# An antibody Fv against sporulation protein Cse60

The starting design was an antibody Fv that lay across two neighbouring strands of Cse60, a sporulation protein from Bacillota, and their adjoining loops. All structures and binding outcomes here were computed, not measured.

Target: MKIKIFKDFIGDGFDIVNLENEINNFIKNKKVIDIKQSVIYDNEIGQGFITMTVLYENTKKIDNDYKLL

Starting design: VH: EVQLQQSGPELVKPGASVKMSCKASGYTFTFYITHWVKQKPGQGLEWIGYIFARYDLIKYNEKFKGKATLTSDKSSSTAYMELSSLTSEDSAVYYCARDNTFDYWGQGTLVTVSA VL: DIVMTQSPATLSVTPGDRVSLSCRASQSISNKLHWYRQKSHESPRLLIKYATTLESGIPSRFSGSGSGSDFTLSINSVEPEDVGVYYCQNSYLLPFTFGSGTKLEIK

In silico complex, binder last:
């Protein structure tokens, strides 16, 4: 099991559609086990911060020929 | 007093790399985004990317991916930009700026790429 | 990418004139629009943030208006020190983009 963390602050330049596209592009050829979202408010800087943690396994094996048997 | 002090001018040969600095003072460096901006002589402004040191968040203009590398050193309140594989198209003044409103700017670093 | 279109490219005025500089975004950017002035051989300086908010230390002759996709920077009585290039900038979506600038001159 492997993880990939996507992160952004919620403010100027934040684009939820772009974040979604980045995640979708990453997981295209992965076996996704789970996706977890966390949002915090950082009182020291007065801004929100989002993380998206993707738990996955690699699916890139050259063994499809084996399955035909 | 909020200040962004940039490293001095660079005269470099094509194909080389250069690493410039932007030292923040008068504020908590990790609480603000630091942007980098390119301005070719007599031309407009072009956004390169930013670093948000508190979260180790780095964003690039797609145009500059592979050209620019942004890093920072929290202990010295310094942002860095490295430009690689320099060509004459990289000759410009490079600014650092604070916050998404670009409320404070460094004085600029002149990079001249010449054979 | 969001294209920022500024007009006019050059504006020649007499001290005391009231002037307006236009900035148009290729899509709505809400109020995420900032104005800068760059004097010759200097770094840009923030004048107006979030379309209408005057930055601290900027003279009250500067004002900003608009929202969405059409924005205006106004100077109600131009002074000789206002010579420079004025840029607008989108901070709504990445990449952040600047307009090509309006050069303000004294004739």
């Amino acid at each position: 099991m492997k993880i990939k963390i996507f992160k952004d602050f919620i403010g100027d330049g934040f684009d939820i559609v772009n974040l979604e596209n980045e995640i979708n592009n990453f997981i295209k050829n992965k076996k996704v086990i789970d996706i977890k979202q966390s949002v915090i408010y950082d009182n020291e800087i007065g801004q929100g911060f989002i993380t998206m943690t993707v738990l996955y396994e690699n699916t890139k094996k050259i063994d499809n020929d084996y399955k035909l048997l | 007093e909020v200040q962004l002090q940039q490293s001095g001018p660079e005269l470099v040969k094509p194909g080389a790399s250069v690493k410039m600095s932007c030292k923040a003072s008068g504020y908590t460096f990790t609480f603000y985004i630091t942007h980098w901006v390119k301005q070719k002589p007599g031309q407009g402004l072009e956004w390169i990317g930013y670093i948000f040191a508190r979260y180790d968040l780095i964003k690039y203009n797609e145009k500059f991916k592979g050209k620019a590398t942004l890093t920072s050193d929290k202990s010295s309140s310094t942002a860095y930009m490295e430009l690689s594989s320099l060509t004459s198209e990289d000759s410009a003044v490079y600014y650092c700026a604070r916050d998404n409103t670009f409320d404070y700017w460094g004085q600029g670093t002149l990079v001249t790429v010449s054979a | 990418d969001i294209v920022m279109t500024q007009s006019p490219a050059t504006l020649s005025v007499t001290p005391g004139d009231r002037v307006s500089l236009s900035c148009r975004a290729s899509q709505s950017i809400s109020n995420k629009l900032h104005w800068y002035r760059q004097k010759s051989h200097e770094s840009p300086r923030l004048l107006i943030k979030y379309a209408t908010t005057l930055e601290s230390g900027i003279p009250s002759r500067f004002s900003g208006s608009g929202s969405g996709s059409d924005f205006t920077l106004s100077i109600n009585s131009v002074e000789p020190e206002d010579v420079g290039v004025y840029y607008c900038q989108n901070s709504y979506l990445l990449p952040f983009t600047f307009g090509s600038g309006t050069k303000l001159e004294i004739k």

Numbering is sequential along each chain; residues labelled heavy or light are the binder's, and all others are the target's. Heavy CDR-H2 covered K7, D8 and F9 and reached D42, E44 and I45. The light chain held the loop from D12 to D15. Each trial was compared with the reference, the best design up to that point.

## The light chain and the D12 loop

Trial 1 made light L93D, replacing a leucine that rested against D15. The substitution was predicted to be damaging. No reliable binding pose emerged, possibly because the new carboxylate repelled D15.

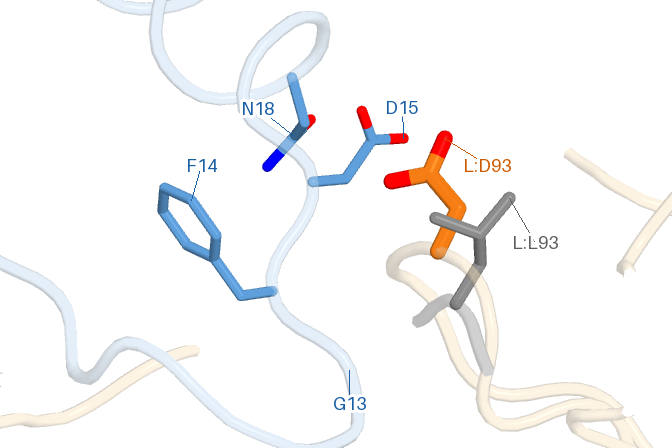
Light L93D near G13, F14, D15 and N18, with the old side chain gray, the new one orange and target residues blue. Each close-up shows one of several predicted models, with close polar atoms joined by dashes; the text follows the consensus of the predictions, so the two can differ.

Light K32 formed a salt bridge with D12, and trial 2 tested light K32R. It was predicted to be tolerated. Arginine kept the bridge, suggesting that either cation suited this aspartate.

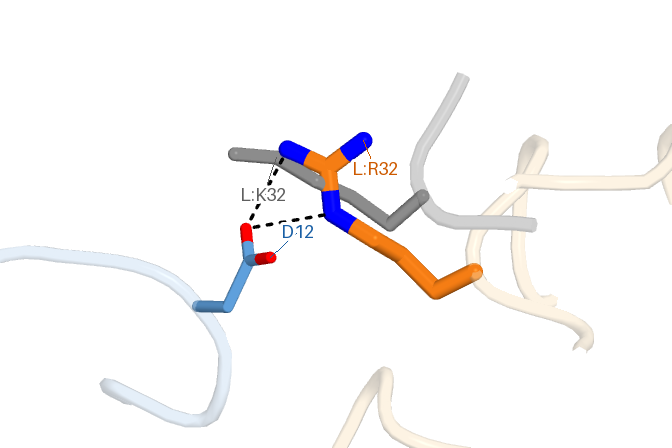
Light K32R beside D12.

In trial 3, light Y92N altered a residue whose backbone hydrogen-bonded to that of G13. Computed binding held level. The bond persisted, as expected of one that needs no side-chain atoms.

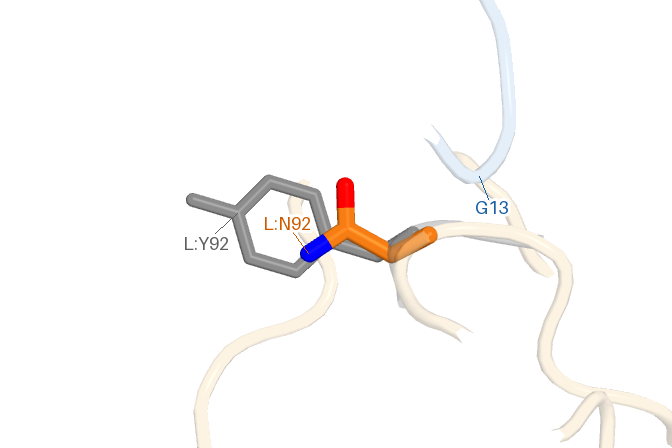
Light Y92N beside G13.

## CDR-H2 and the light-chain contacts around it

Trial 4 combined heavy Y55R/D56P with light Y50S. Both heavy residues had backbone hydrogen bonds to K7; heavy Y55 also bonded to D42 and touched F49, while light Y50 bonded to D12. The result was a predicted loss, with no dependable pose. Proline lacks an amide hydrogen and serine has little reach, but neither could be singled out.

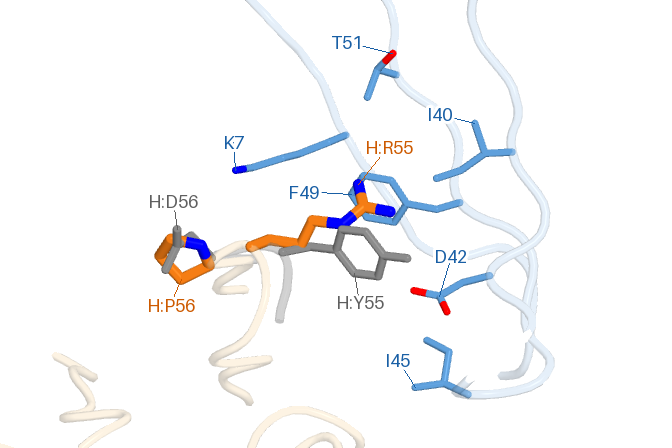
Heavy Y55R/D56P near K7, D42 and F49, with the variant laid onto the earlier design's pose.

Heavy Y50I/R54N and light L94N made up trial 5. Heavy Y50 had grazed D8 and F9, heavy R54 had salt-bridged D42 and E44, and light L94 had lain against G13. Computed binding went down, and the pose became uncertain. Losing the arginine's charge was a plausible cause, though the substitutions were not separated.

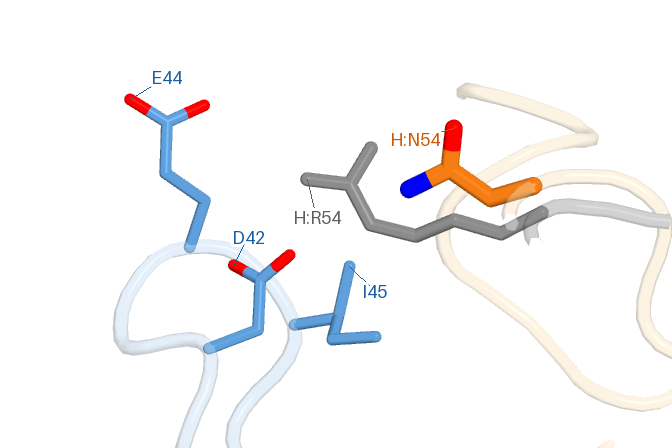
Heavy R54N near D42, E44 and I45.

Trial 6, heavy K59S, removed the lysine paired with D8. This was predicted to be damaging. The model found no convincing pose, suggesting that D8 needed a positive partner.

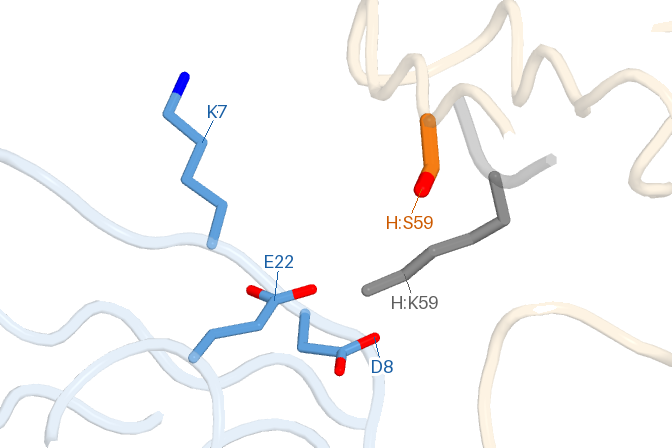
Heavy K59S near K7, D8 and E22.

Trial 7 returned to the backbone bond with G13 through light Y92T. Computed binding barely moved. Like asparagine, threonine preserved the bond, so the aromatic ring appeared dispensable.

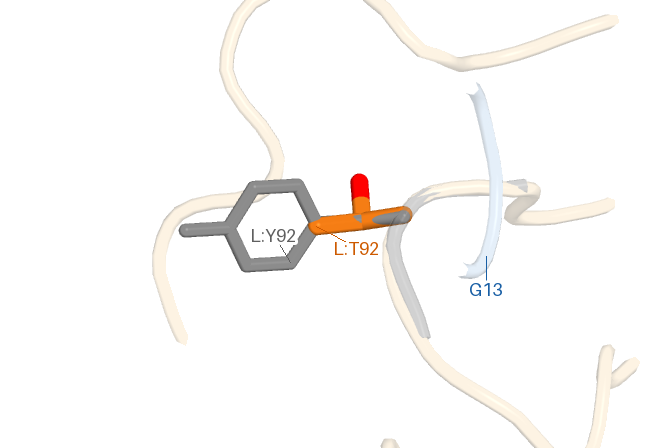
Light Y92T beside G13.

In trial 8, light L94K replaced the leucine against G13. It brought a predicted gain and became the reference. The lysine salt-bridged D8 and made a backbone hydrogen bond with N18, while heavy K59 gave up its D8 bridge and bonded to the K7 backbone. The likely benefit was a wider polar network that still compensated D8.

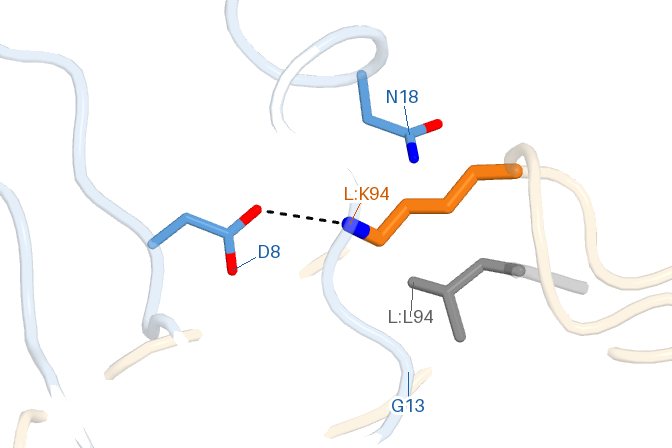
Light L94K near D8, G13 and N18.

## The heavy chain beside F9 and I45

Heavy F31 leaned on E44 and I45 until trial 9 introduced heavy F31D. The substitution was predicted to be tolerated but was not retained. Aspartate still touched E44, at little apparent cost despite their like charges.

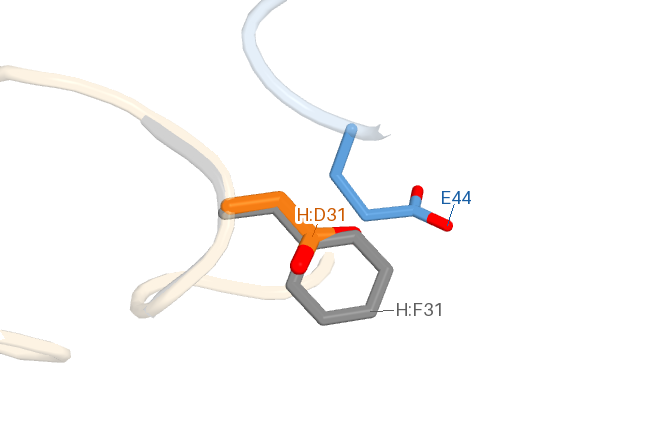
Heavy F31D beside E44, with the old binder laid onto the new pose.

Trial 10 made heavy F52S, shrinking a side chain that contacted F9 and I45. Computed binding went up, and this design became the reference. Serine still touched F9, and heavy Y55 now reached it too. Removing the ring may have let the loop settle more closely around the target's phenylalanine.

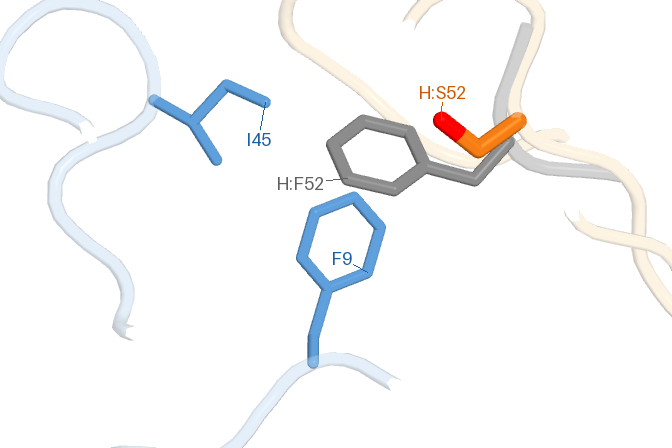
Heavy F52S near F9 and I45.

## The edge of CDR-L3

In this reference, light L93 only brushed V17, N18 and N21. Trial 11 tested light L93R, which left computed binding about the same. Arginine salt-bridged D15 and hydrogen-bonded to the F14 backbone, but desolvation and lost flexibility may have offset these bonds.

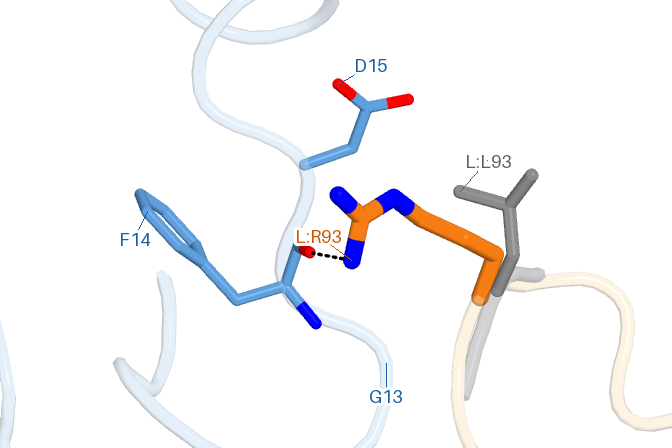
Light L93R near G13, F14 and D15, with the old binder laid onto the new pose.

Trial 12 replaced the same loosely engaged leucine through light L93H. This was predicted to be tolerated. Histidine rested against D15, apparently adding little.

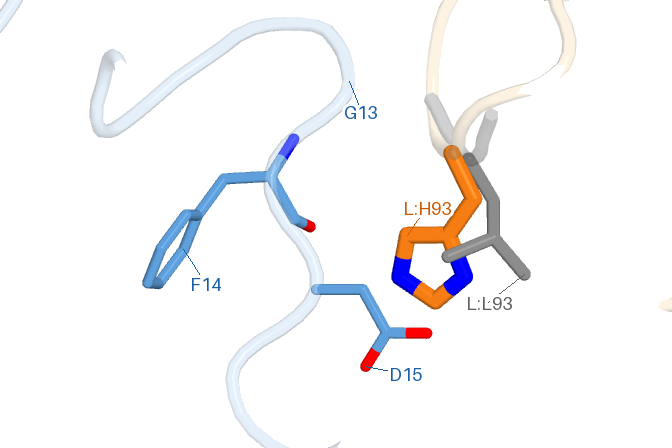
Light L93H near G13, F14 and D15, with the old binder laid onto the new pose.

Light L93A trimmed that leucine in trial 13, with neither a predicted gain nor a loss. Alanine scarcely reached G13, and light F96 picked up contact with D12. The position seemed permissive, aspartate having been the exception, and leucine stayed.

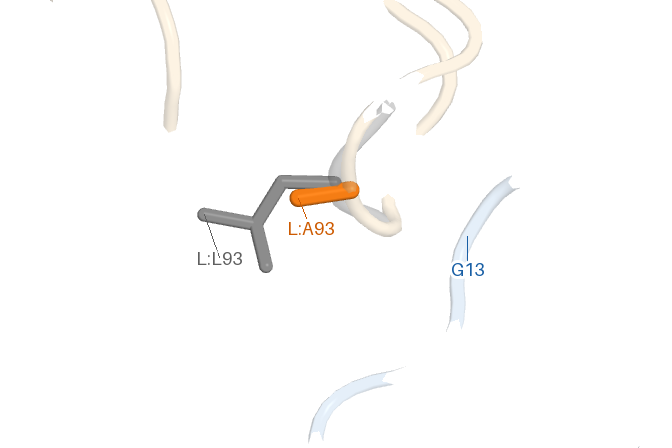
Light L93A beside G13, with the old binder laid onto the new pose.

## The D42 and F49 patch, CDR-H3 and CDR-L3

Trial 14, heavy Y55F, took the hydroxyl from a tyrosine that hydrogen-bonded to D42 and touched F9, I45 and F49. Computed binding was essentially unchanged. Phenylalanine kept the K7 backbone bond and added contact with I40, so packing may have compensated for the lost bond to D42.

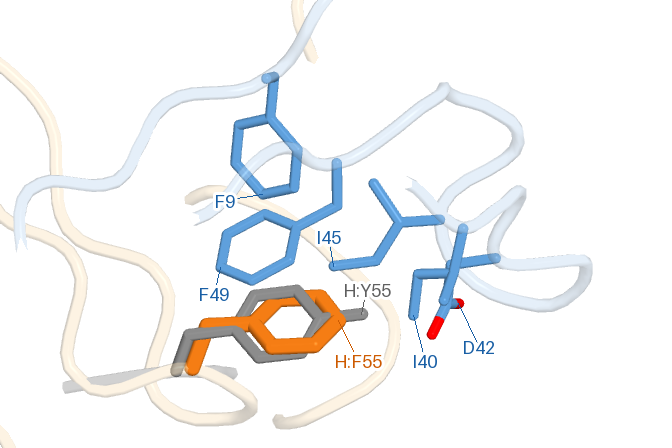
Heavy Y55F among F9, I40, D42, I45 and F49.

In trial 15, heavy F102M changed a CDR-H3 residue with no persistent target contact. It was predicted to be advantageous and was carried forward. Methionine made no lasting contact either, leaving the gain unexplained, though an effect on loop shape was conceivable.

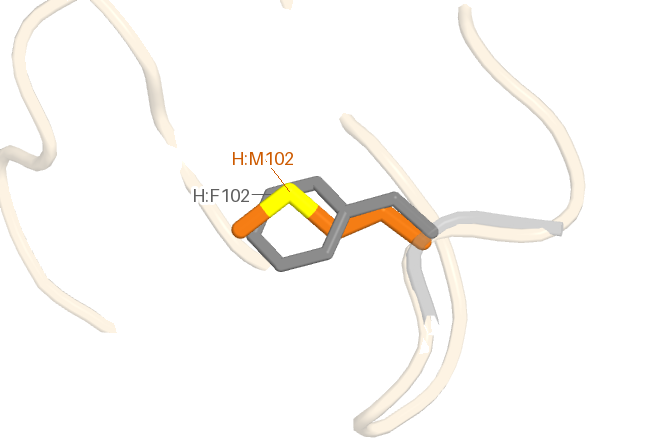
Heavy F102M, with no target residue close enough to be drawn.

Trial 16 made heavy Y55H, where tyrosine bonded to K7 and D42 and lay against F9 and F49. Computed binding went down. Histidine retained these interactions, while heavy R54 gained contact with I45 and heavy N100 with D12, so the contacts did not account for the loss.

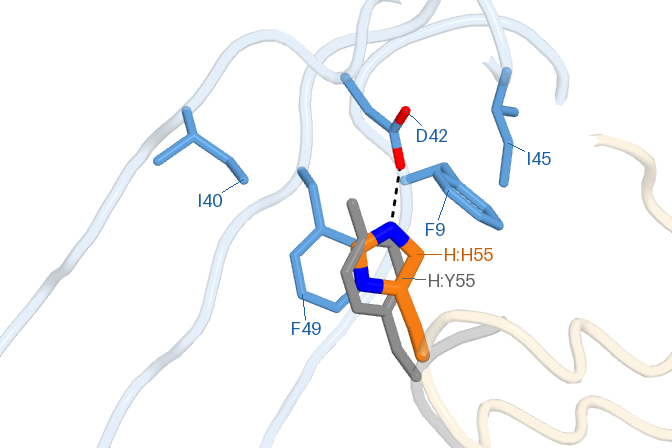
Heavy Y55H among F9, I40, D42, I45 and F49.

Trial 17 combined heavy F31D/Y55H/D99G. Heavy F31 had touched E44 and I45, heavy Y55 had held the contacts just described, and heavy D99 had no stable target contact. The set gave a predicted gain and became the reference. Heavy D31 formed a backbone-to-backbone hydrogen bond with I45 despite its proximity to E44, histidine kept the tyrosine's contacts, and glycine stayed clear of the target. Neither heavy F31D nor heavy Y55H had helped alone in earlier references. Heavy D99G may have contributed by removing a charge or freeing the loop, but it was never isolated.

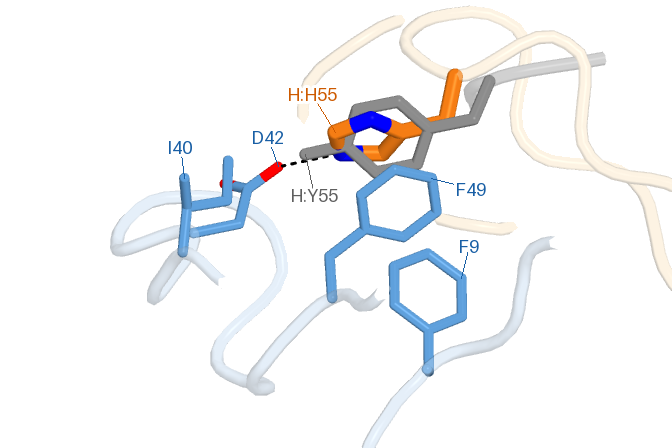
Heavy Y55H near F9, I40, D42 and F49.

Trial 18 joined heavy H55Y with light L93Q/F96N. Heavy H55 had engaged K7, F9, D42 and F49, light L93 had touched D15, and light F96 had lain against D12 and G13. The predicted loss was large. Tyrosine kept the histidine's contacts and added I45, but glutamine only skimmed G13 and asparagine lost hold of the target. Heavy K59 switched back from K7 to D8, and heavy I33 lost I45. Removing the ring of light F96 was a plausible cause, though no trial tested it alone.

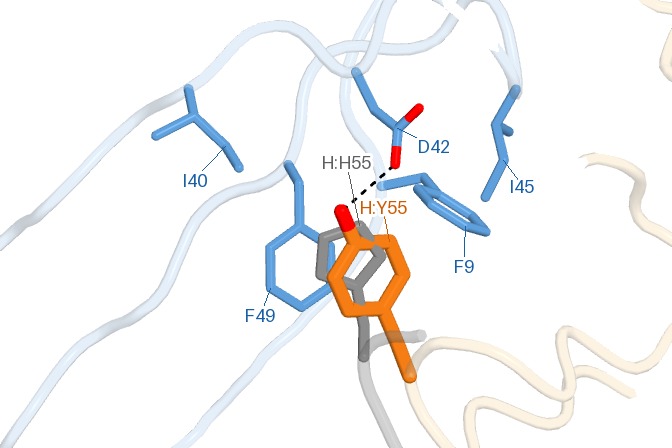
Heavy H55Y among F9, I40, D42, I45 and F49.

## The whole interface

The best design came from trial 17 and carried heavy F31D/F52S/Y55H/D99G/F102M with light L94K. Its predicted binding was far better than the start's, and its interface was modelled with confidence.

Final design: VH: EVQLQQSGPELVKPGASVKMSCKASGYTFTDYITHWVKQKPGQGLEWIGYISARHDLIKYNEKFKGKATLTSDKSSSTAYMELSSLTSEDSAVYYCARGNTMDYWGQGTLVTVSA VL: DIVMTQSPATLSVTPGDRVSLSCRASQSISNKLHWYRQKSHESPRLLIKYATTLESGIPSRFSGSGSGSDFTLSINSVEPEDVGVYYCQNSYLKPFTFGSGTKLEIK

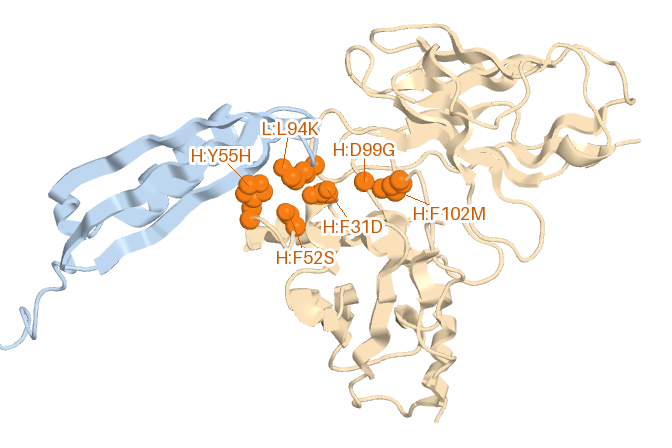
The whole final complex, with the target pale blue, the binder pale orange and side chains that differ from the start as orange spheres.

The predictions favored cations facing the target's acidic residues: lysine at light 94 for D8, supported by heavy K59; lysine or arginine at light 32 for D12; and, less directly tested, heavy R54 for D42 and E44. Around F9 they favored a small residue at heavy 52 and a ring at heavy 55, where histidine was preferred only in combination. Backbone bonds secured K7 through heavy 55 and 56, and G13 through light 91 and 92. Away from the contacts, the best design had methionine at heavy 102 and glycine at heavy 99.

Light 92 and 93 accepted varied side chains without predicted gain. The predictions argued against aspartate at light 93 and serine at heavy 59. More tentatively, since the evidence came from combined substitutions, they argued against proline at heavy 56 and against giving up heavy R54, light Y50 or light F96.